The site on this glutaredoxin from Bacilli posed a problem of mixed chemistry. An exposed loop carried opposite charges almost side by side, flanked by helices and strands on which aromatic side chains lay among polar ones. An antibody Fv had to cover the nonpolar patches without stranding the charges between them.

Target sequence: MENNILYYSDVCPDTKSFLNELNRLEVRFKSVNITESISNLKEFLAVRDNEAVFNDKKETNQVGIPVLVTEDKEYLFDGEQLRNKFDN

Starting Fv: VH: QVHLQQSGAELLRPGTSVKMSCKASGYTSTIKALGWTKQRPGHGLEWIGDIHTNSGITNYNEKFKGKATLTADKSSSTAYMQFSSLTSEDSAIYYCARLFFPYSDENAKDYWGQGTSVTVSS VL: DIILTQDELSNPVTSGESVSISCRSSKSLFLFGVGNFLNWFLQRPGQSPQLLIYLASKRYSGVSDRFSGSGSGTDFTLEISRVKAEDVGVYYCQQDLETSITFGGGTKLEIK

Computed backbone of the complex, before any changes:
Amino acid sequence: MENNILYYSDVCPDTKSFLNELNRLEVRFKSVNITESISNLKEFLAVRDNEAVFNDKKETNQVGIPVLVTEDKEYLFDGEQLRNKFDN
Amino acid sequence: QVHLQQSGAELLRPGTSVKMSCKASGYTSTIKALGWTKQRPGHGLEWIGDIHTNSGITNYNEKFKGKATLTADKSSSTAYMQFSSLTSEDSAIYYCARLFFPYSDENAKDYWGQGTSVTVSS
Amino acid sequence: DIILTQDELSNPVTSGESVSISCRSSKSLFLFGVGNFLNWFLQRPGQSPQLLIYLASKRYSGVSDRFSGSGSGTDFTLEISRVKAEDVGVYYCQQDLETSITFGGGTKLEIK
């Protein structure tokens, strides 16, 4: 993976605060809106359904977004995780 | 005020390499993301790549992969760009700039260095 | 890569007139929750680029209200009212929606 990838949805309430934190930390990423197309949804599900880090999300009926997937394969779901990775 | 100070002009021979610098100074917090842009005389602006100084993560324009190498020194707030195998087509002004993050007005700050002129002559 | 196309102005502009500069994108620049990732820069002769407009329509701090941006999705416009000698230079649109940043080819503004 050559880039950080943000999986998000325009209907997810956490999206705005997550984007604000990425902006403050000056993080570059490709964005994938999973509700924009079936192709985008399938791309996300390929990650979600093959990574154990999403098991708790699936067990609690959560989609698992927003999530930043870093180029080194970390999965960051909230501002604290973003800060731990990008705010030295 | 944040200031981006770029290294001085370079006159170089074909086939050599050059490493130019961009130092951030000023009263505000450390700038994390710095980008590099090429402008040949009489031409437009062309993004080369950028680096996140805290994480070391880089993004490159595909055209410049293998040509440009971006590095940074967090302790001195300095970003570097190295070009290899110089040709006359590398003669240009190279700007560093803080990447613009327009998600909120608080981070809508535009800082550009003064440019580094590179001339490659035989 | 996202291609940005800017039209040329056909003739120098008379001081005091208004001018419109267009930018068309090969892909929508809209990100939900944020807006359109289209920026406008002015490069005056011999100077570094300076930001005028961000998120398609927001004026950068200290930029004259003679500059206004509009548009959405793929079609964007920069309006300059009451053009002055200090407005001479090249205007670039730039997208920063994707990690591969691209610029338009530039639109040169000259005054008669």
């Amino acid at each position: 993976m050559e880039n950080n990838i943000l999986y998000y949805s325009d209907v997810c309430p956490d999206t705005k605060s997550f984007l604000n934190e990425l902006n403050r930390l000056e993080v570059r990423f490709k964005s994938v809106n999973i509700t924009e197309s079936i192709s985008n949804l399938k791309e996300f599900l390929a990650v979600r359904d093959n990574e154990a880090v999403f098991n708790d999300k699936k067990e609690t009926n959560q989609v698992g977004i927003p999530v930043l997937v870093t180029e080194d394969k970390e999965y960051l779901f909230d501002g604290e995780q973003l800060r731990n990775k990008f705010d030295n | 005020q944040v200031h981006l100070q770029q290294s001085g002009a370079e006159l170089l021979r074909p086939g050599t390499s050059v490493k130019m610098s961009c130092k951030a100074s000023g009263y505000t917090s450390t700038i994390k993301a710095l980008g590099w842009t090429k402008q040949r005389p009489g031409h437009g602006l062309e993004w080369i790549g950028d680096i996140h100084t805290n994480s070391g993560i880089t993004n490159y324009n595909e055209k410049f992969k293998g040509k440009a190498t971006l590095t940074a020194d967090k302790s001195s707030s300095t970003a570097y760009m190295q070009f290899s195998s110089l040709t006359s087509e590398d003669s240009a002004i190279y700007y560093c700039a803080r990447l613009f993050f327009p998600y909120s007005d608080e981070n809508a700050k535009d800082y550009w260095g003064q440019g580094t002129s590179v001339t490659v002559s035989s | 890569d996202i291609i940005l196309t800017q039209d040329e102005l056909s003739n120098p502009v008379t001081s005091g007139e208004s001018v419109s500069i267009s930018c068309r994108s090969s892909k929508s620049l809209f990100l939900f929750g944020v807006g359109n990732f289209l920026n406008w820069f002015l490069q005056r002769p011999g100077q570094s680029p300076q930001l005028l407009i961000y998120l398609a329509s927001k004026r950068y701090s200290g930029v004259s209200d003679r500059f206004s941006g509009s548009g959405s999705g793929t079609d964007f416009t920069l309006e300059i009212s009451r053009v002055k000698a200090e407005d001479v230079g090249v205007y670039y649109c730039q997208q920063d929606l994707e990690t591969s940043i691209t610029f338009g080819g530039g639109t040169k503004l000259e005054i008669k």

All structures and outcomes here came from computational prediction, and none was measured in the lab. Numbering is sequential along each chain; binder residues are marked VH or VL, and unmarked residues belong to the target.

In the starting model, VH Arg98 paired with Glu26 and VH Asp50 with Arg28, both in that loop. CDR-H2 lay against Phe86, CDR-H3 against the helix bearing Asn23, and CDR-L1 near Tyr8.

## Trial 1: VH 57

VH Ile57→Glu, in CDR-H2, was predicted to be beneficial and became the running best. Glutamate kept the isoleucine's packing on Glu71 and Phe86 and added a hydrogen bond to Asn4. That bond apparently outweighed the cost of placing a carboxylate near Glu71.

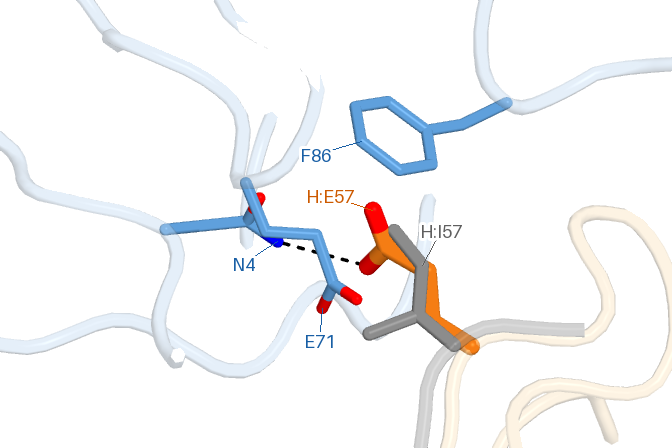
VH Ile57→Glu beside Asn4, Glu71 and Phe86, with the old side chain gray, the new one orange and the target blue. These views use one predicted model apiece and draw its polar contacts as dashes; a bond that most other predictions lack is treated as absent in the text.

## Trial 2: VL 33

VL Gly33→Leu, in CDR-L1, was neutral in the prediction and was not kept. Glycine had only grazed Asp10, whereas leucine reached Thr15. Neighbouring VL Phe32 lost its packing on Glu36, so the change may have amounted to an even trade.

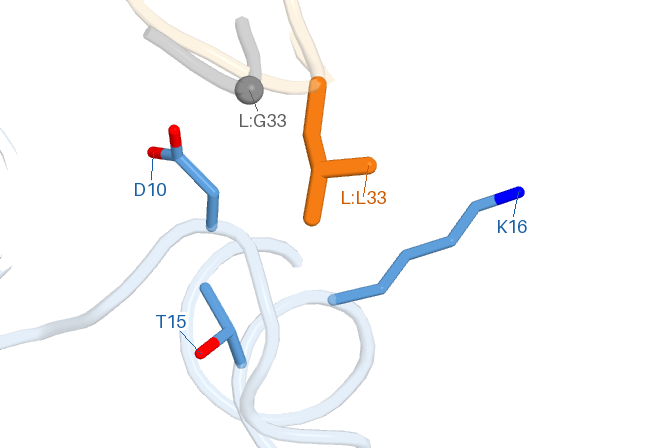
VL Gly33→Leu with Asp10, Thr15 and Lys16.

## Trial 3: VH 100 and VL 32

With VH Phe100→Pro in CDR-H3 and VL Phe32→Val in CDR-L1, the Fv was more likely to bind, by the model, and both were carried forward. VH Phe100 had made no persistent contact, and proline only brushed Arg28. Valine still packed on Asp10 and Glu36, though the backbone hydrogen bonds to Tyr8 and Asn33 went. Elsewhere, VH Lys32 gained a salt bridge to Asp87. Proline may have helped by stiffening its loop, but the two effects could not be separated.

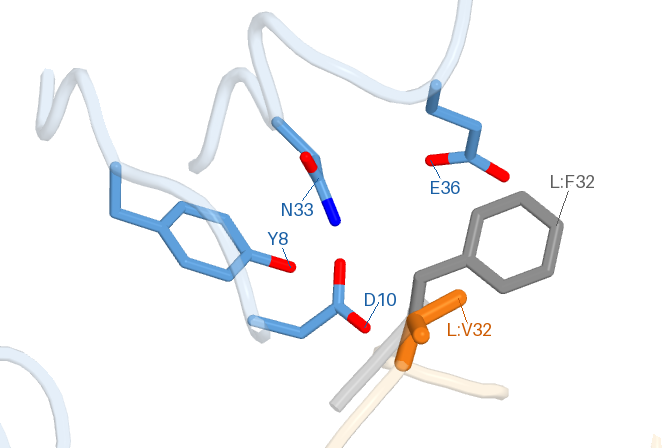
VL Phe32→Val with Tyr8, Asp10, Asn33 and Glu36.

## Trial 4: VH 50, VH 108 and VL 31

VH Asp50→Glu, VH Ala108→Leu and VL Leu31→Phe were together predicted to be beneficial, giving a new running best. The longer acid in CDR-H2 retained the salt bridge to Arg28 and packed against it, while VH 108 stayed clear of the target. In CDR-L1, leucine had touched Tyr8 and Ser31; phenylalanine also reached Leu19 and Phe29. Filling this largely hydrophobic patch between helix and strands was a plausible source of the gain, although it was not tested alone.

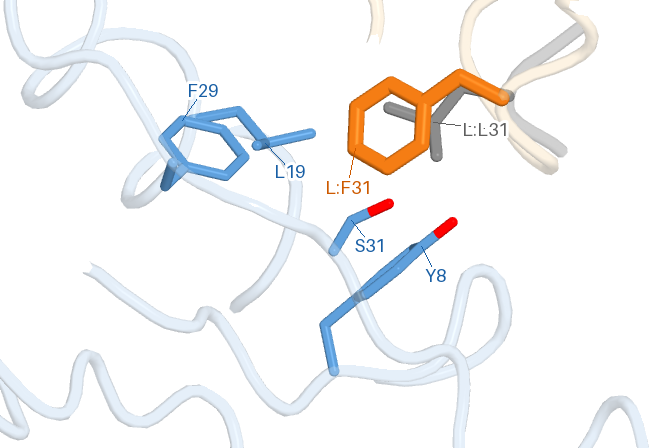
VL Leu31→Phe with Tyr8, Leu19, Phe29 and Ser31.

## Trial 5: VH 52

VH His52→Leu left the Fv far less likely to bind, by the model, and was discarded. This CDR-H2 histidine had hydrogen-bonded to the Leu25 backbone while packing on Phe86. The variant could not be placed reliably on the target. Leucine offers a nonpolar surface but no side-chain hydrogen bond, suggesting that this spot needed both.

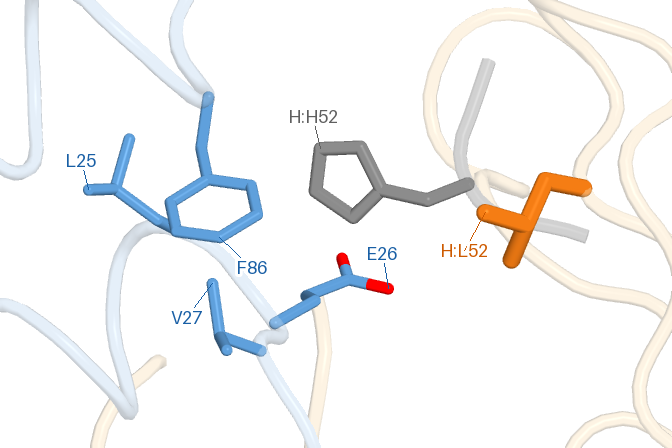
VH His52→Leu with Leu25, Glu26, Val27 and Phe86.

## Trial 6: VH 99, VL 30 and VL 100

The combination of VH Leu99→Phe, VL Phe30→Leu and VL Ser100→Thr was predicted to be strongly deleterious and was dropped. VH 99, in CDR-H3, skimmed Arg28 before and after, and neither VL position made lasting contact. VH Ser104 lost Asn20 and VH Lys74 lost Asn88, while VL Asp96 gained a salt bridge to Arg28. The direct contacts explained little; altered packing within the Fv may have shifted its loops.

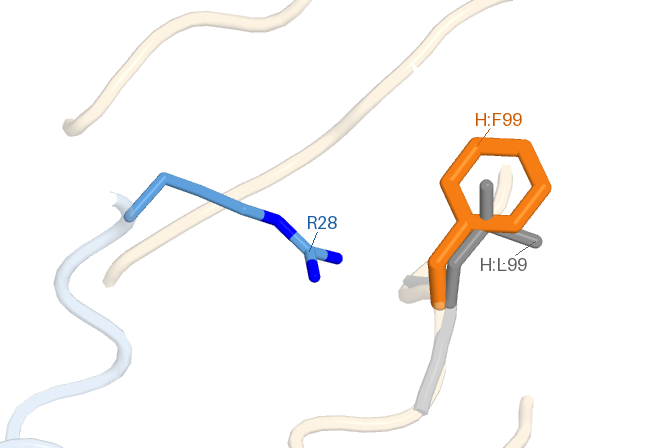
VH Leu99→Phe beside Arg28.

## Trial 7: VL 98

VL Glu98→Gly, in CDR-L3, made binding much less likely in the model, so glutamate stayed. It had scarcely touched Phe29, and glycine was similarly marginal at Phe29 and Lys30. Next door, however, VL Thr99 lost its packing on Arg28. Glycine may have loosened the loop, or removed a charge that suited the nearby basic residues.

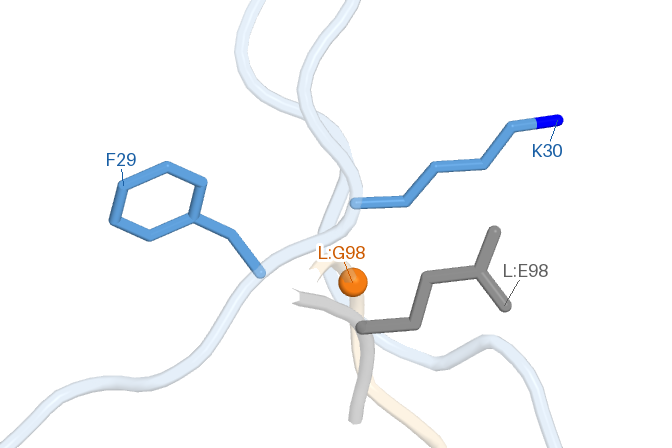
VL Glu98→Gly with Phe29 and Lys30.

## Trial 8: VH 55, VH 99 and VL 30

VH Ser55→Ala, combined with VH Leu99→Phe and VL Phe30→Leu, was predicted to be deleterious and was not retained. Alanine packed on Phe86 as serine had, and the other two positions again contributed little directly. In CDR-H3, VH Tyr103 lost Phe29, and VH Ser104 lost Asn20 and its hydrogen bond to Asn23. Suspicion fell on the pair shared with trial 6, without singling out either member.

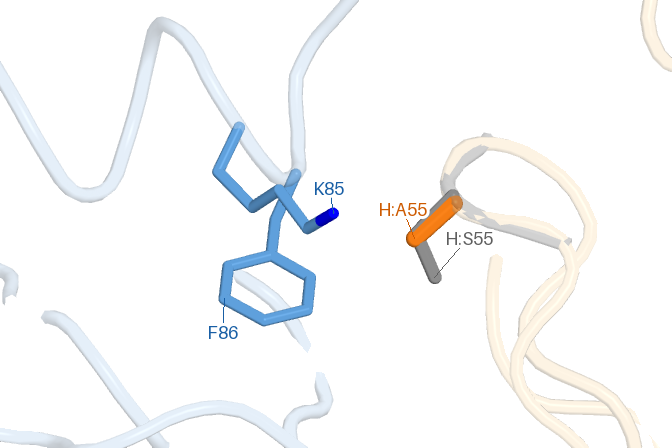
VH Ser55→Ala with Lys85 and Phe86.

## Trial 9: VL 31, 32 and 33

Replacing three consecutive CDR-L1 residues, VL Phe31→Val, VL Val32→Lys and VL Gly33→Tyr, was strongly deleterious by prediction, and the running best stood. Valine at VL 31 reached only Tyr8, giving up Leu19, Phe29 and Ser31. Lysine packed on Asp10 without forming a salt bridge, and that position's backbone bond to Tyr8, present in the running best, disappeared. The new tyrosine's packing on Asp10 seemingly could not repay these losses.

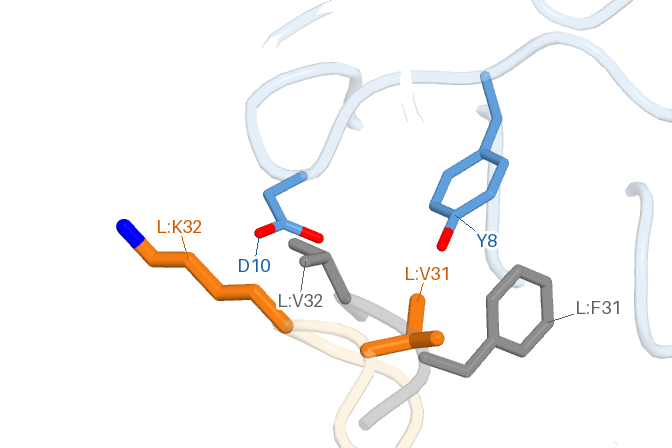
VL Phe31→Val and VL Val32→Lys near Tyr8 and Asp10, with the old binder superposed on the new pose.

## Trial 10: VH 54, VH 57 and VL 99

An Fv carrying VH Asn54→Arg, VH Glu57→Phe and VL Thr99→Ala was less likely to bind, by the model, and was set aside. Each replacement removed a hydrogen bond: to the Phe86 backbone, Asn4 and Asn3, respectively. Arginine formed a salt bridge with Asp87, but VH Lys32 lost its own, so the acid merely changed partners. Phenylalanine and alanine preserved much of the packing, which pointed to the polar losses as the likely cost.

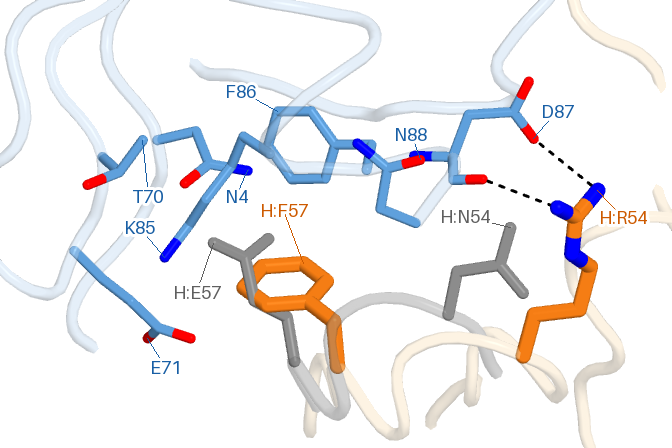
VH Glu57→Phe and VH Asn54→Arg with Asn4, Glu71, Phe86 and Asp87.

## Trial 11: VH 57

The reversion VH Glu57→Ile was predicted to be strongly deleterious, and glutamate was retained. Isoleucine still packed on Glu71 and Phe86 and removed the like-charge pairing, but it could not hydrogen-bond to Asn4. In agreement with trial 1, that polar contact appeared to matter more than the repulsion.

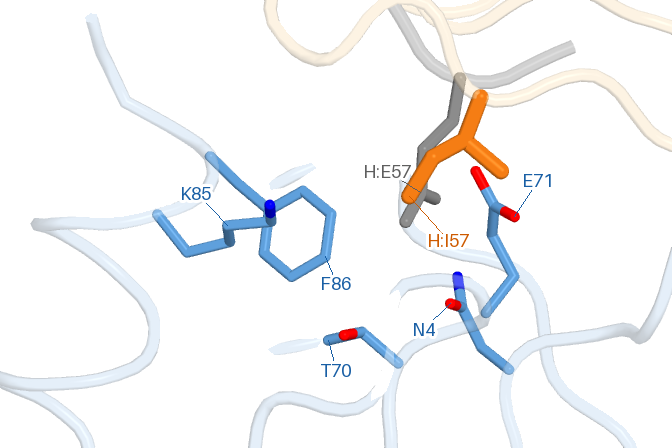
VH Glu57→Ile with Asn4, Glu71 and Phe86.

## Trial 12: VH 58 and VH 100

After VH Thr58→Ser and VH Pro100→Val, the model judged binding far less likely, and neither was kept. VH 58 remained at the fringe of Glu71. In the running best, the proline's backbone hydrogen-bonded to Arg28, whereas valine made only glancing contact. The ring may have held its carbonyl in position, though the serine could also have contributed.

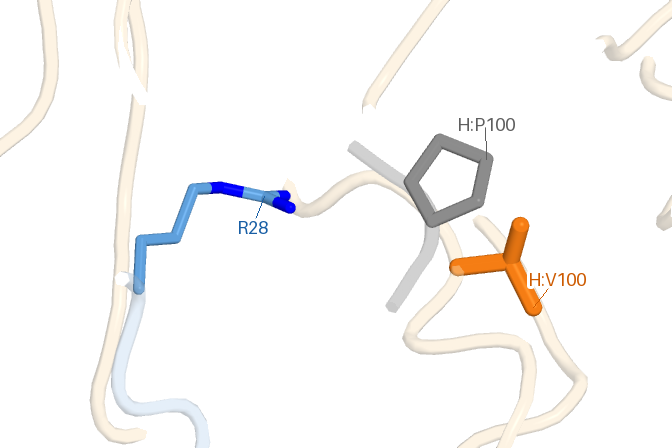
VH Pro100→Val beside Arg28.

## Trial 13: VL 97

VL Leu97→Tyr, in CDR-L3, was deleterious in the prediction and was rejected. Leucine had brushed Phe29, and the larger ring added only a faint contact with Ser31. VH Ser104 meanwhile lost its Asn20 packing and Asn23 hydrogen bond, hinting that the bulk disturbed the fit of CDR-H3.

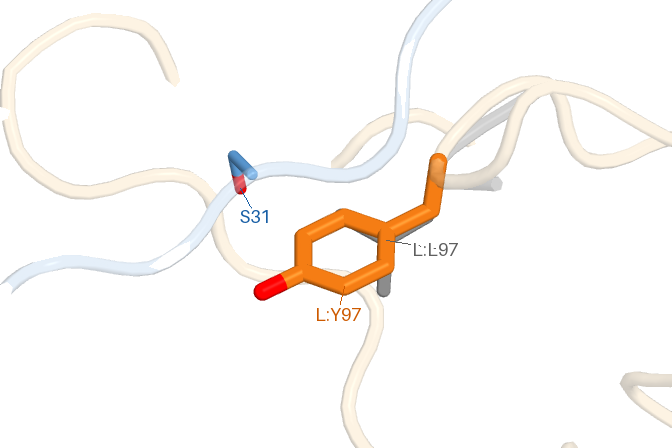
VL Leu97→Tyr beside Ser31.

## Trial 14: VH 58 and VL 32

VH Thr58→Arg with VL Val32→Ile left predicted binding about the same, so the running best was unchanged. Arginine stayed peripheral to Glu71 and made no salt bridge. Isoleucine, β-branched like valine, preserved the backbone bond to Tyr8 and the packing on Asp10, and extended to Glu36 without evident benefit.

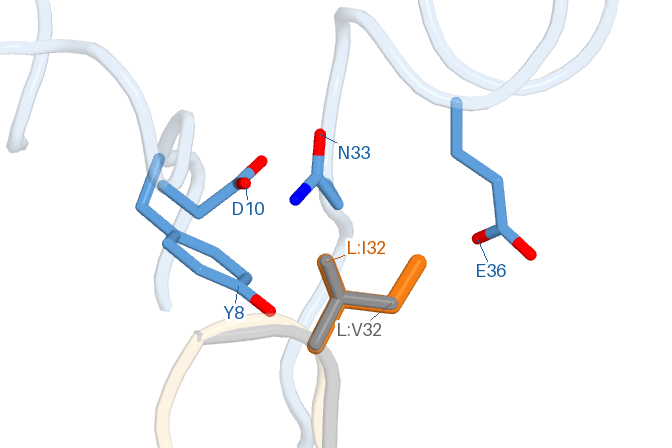
VL Val32→Ile with Tyr8, Asp10, Asn33 and Glu36.

## Trial 15: VH 107 and VL 99

Pairing VH Asn107→Arg with VL Thr99→Val made the Fv less likely to bind, by the model, and both were dropped. The CDR-H3 asparagine had hydrogen-bonded to the backbones of Asn23 and Arg24. Arginine kept only the latter bond and gained a salt bridge to Glu26, but brought positive charge close to Arg24. Valine matched threonine's packing on Asn3, Arg28 and Phe29, yet lacked the hydroxyl that bonded to Asn3. Either change could have been responsible.

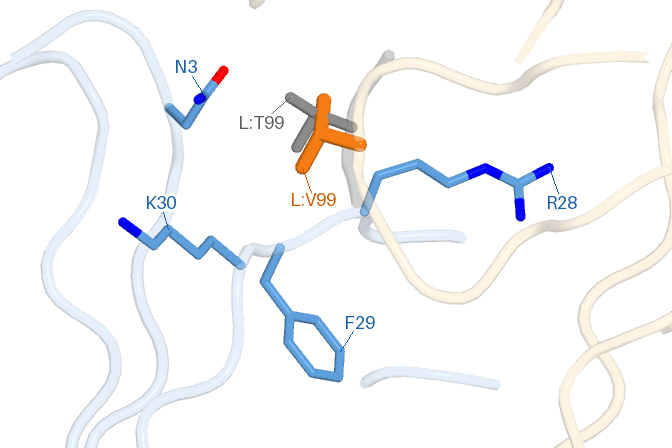
VL Thr99→Val with Asn3, Arg28, Phe29 and Lys30.

## Trial 16: VH 54 and VH 104

VH Asn54→Met and VH Ser104→His were jointly predicted to be neutral and were not adopted. Methionine surrendered the hydrogen bond to the Phe86 backbone and most of the packing there. Histidine exchanged a backbone bond to Asn23 for a hydrogen bond to Asn20, and packed on Asn23 and Arg24. A gain on this helix may have offset a loss at Phe86, or both may have mattered little.

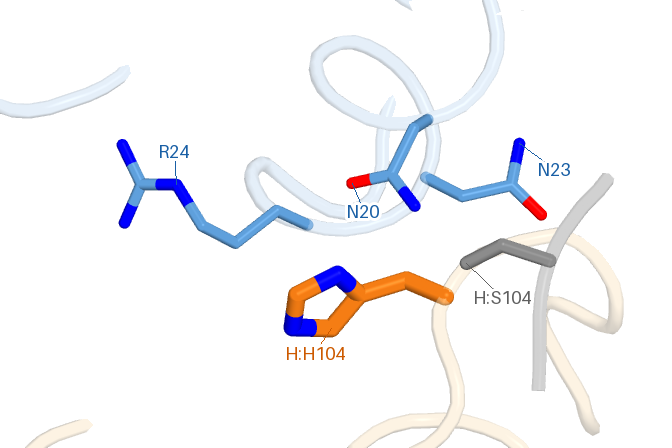
VH Ser104→His with Asn20, Asn23 and Arg24.

## Trial 17: VH 32, 99 and 103

VH Lys32→Gln, VH Leu99→Lys and VH Tyr103→Trp were predicted to be strongly deleterious as a set, and were discarded. No dependable pose emerged, leaving only the old contacts to reason from. Glutamine could not reproduce the CDR-H1 lysine's salt bridge to Asp87, and the new lysine risked repelling Arg28. Tryptophan may have been too large for the tyrosine's place against Leu19, Asn23 and Phe29.

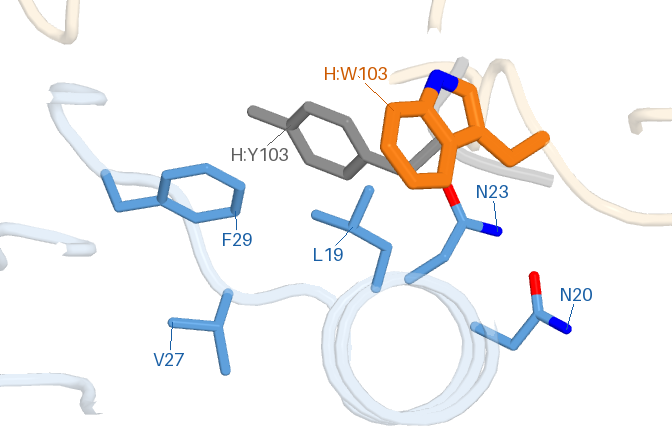
VH Tyr103→Trp near Leu19, Asn23 and Phe29, with the variant superposed on the earlier design's pose.

## The resulting design

The best design overall was that of trial 4, carrying VH Asp50→Glu, Ile57→Glu, Phe100→Pro and Ala108→Leu, with VL Leu31→Phe and Phe32→Val. By the model, it was far more likely to bind than the starting Fv, although its interface was predicted with only moderate confidence.

Final Fv: VH: QVHLQQSGAELLRPGTSVKMSCKASGYTSTIKALGWTKQRPGHGLEWIGEIHTNSGETNYNEKFKGKATLTADKSSSTAYMQFSSLTSEDSAIYYCARLPFPYSDENLKDYWGQGTSVTVSS VL: DIILTQDELSNPVTSGESVSISCRSSKSLFFVGVGNFLNWFLQRPGQSPQLLIYLASKRYSGVSDRFSGSGSGTDFTLEISRVKAEDVGVYYCQQDLETSITFGGGTKLEIK

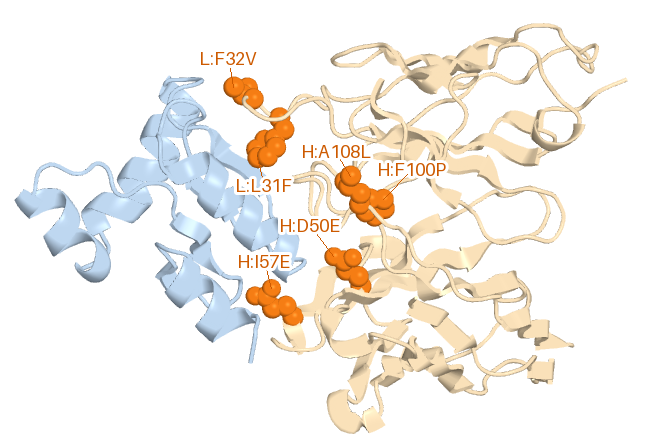
The whole final complex, with the target pale blue, the binder pale orange and side chains that differ from the start as orange spheres.

## What the target wants

The predictions favored complementary charges at the central loop, with VH Arg98 against Glu26 and an acid at VH 50 against Arg28. Around these, the clearest preferences were for side chains that both pack and hydrogen-bond: histidine at VH 52 for Leu25 and Phe86, and glutamate at VH 57 for Asn4 and Phe86.

Less directly, combined replacements favored aromatic rings at VL 31 and VH 103 over Leu19 and Phe29, proline at VH 100, and valine or isoleucine at VL 32. They also supported keeping VH Lys32 for Asp87, VH Asn107 for the helix backbone and VL Thr99 for Asn3.

The predictions argued against trading these hydrogen bonds for purely nonpolar contact, or counting on an extra salt bridge to rescue a design. They also discouraged glycine at VL 98 and added bulk at VL 97 or, less certainly, VH 99, positions that hardly touched the target but may have shaped the loops that did.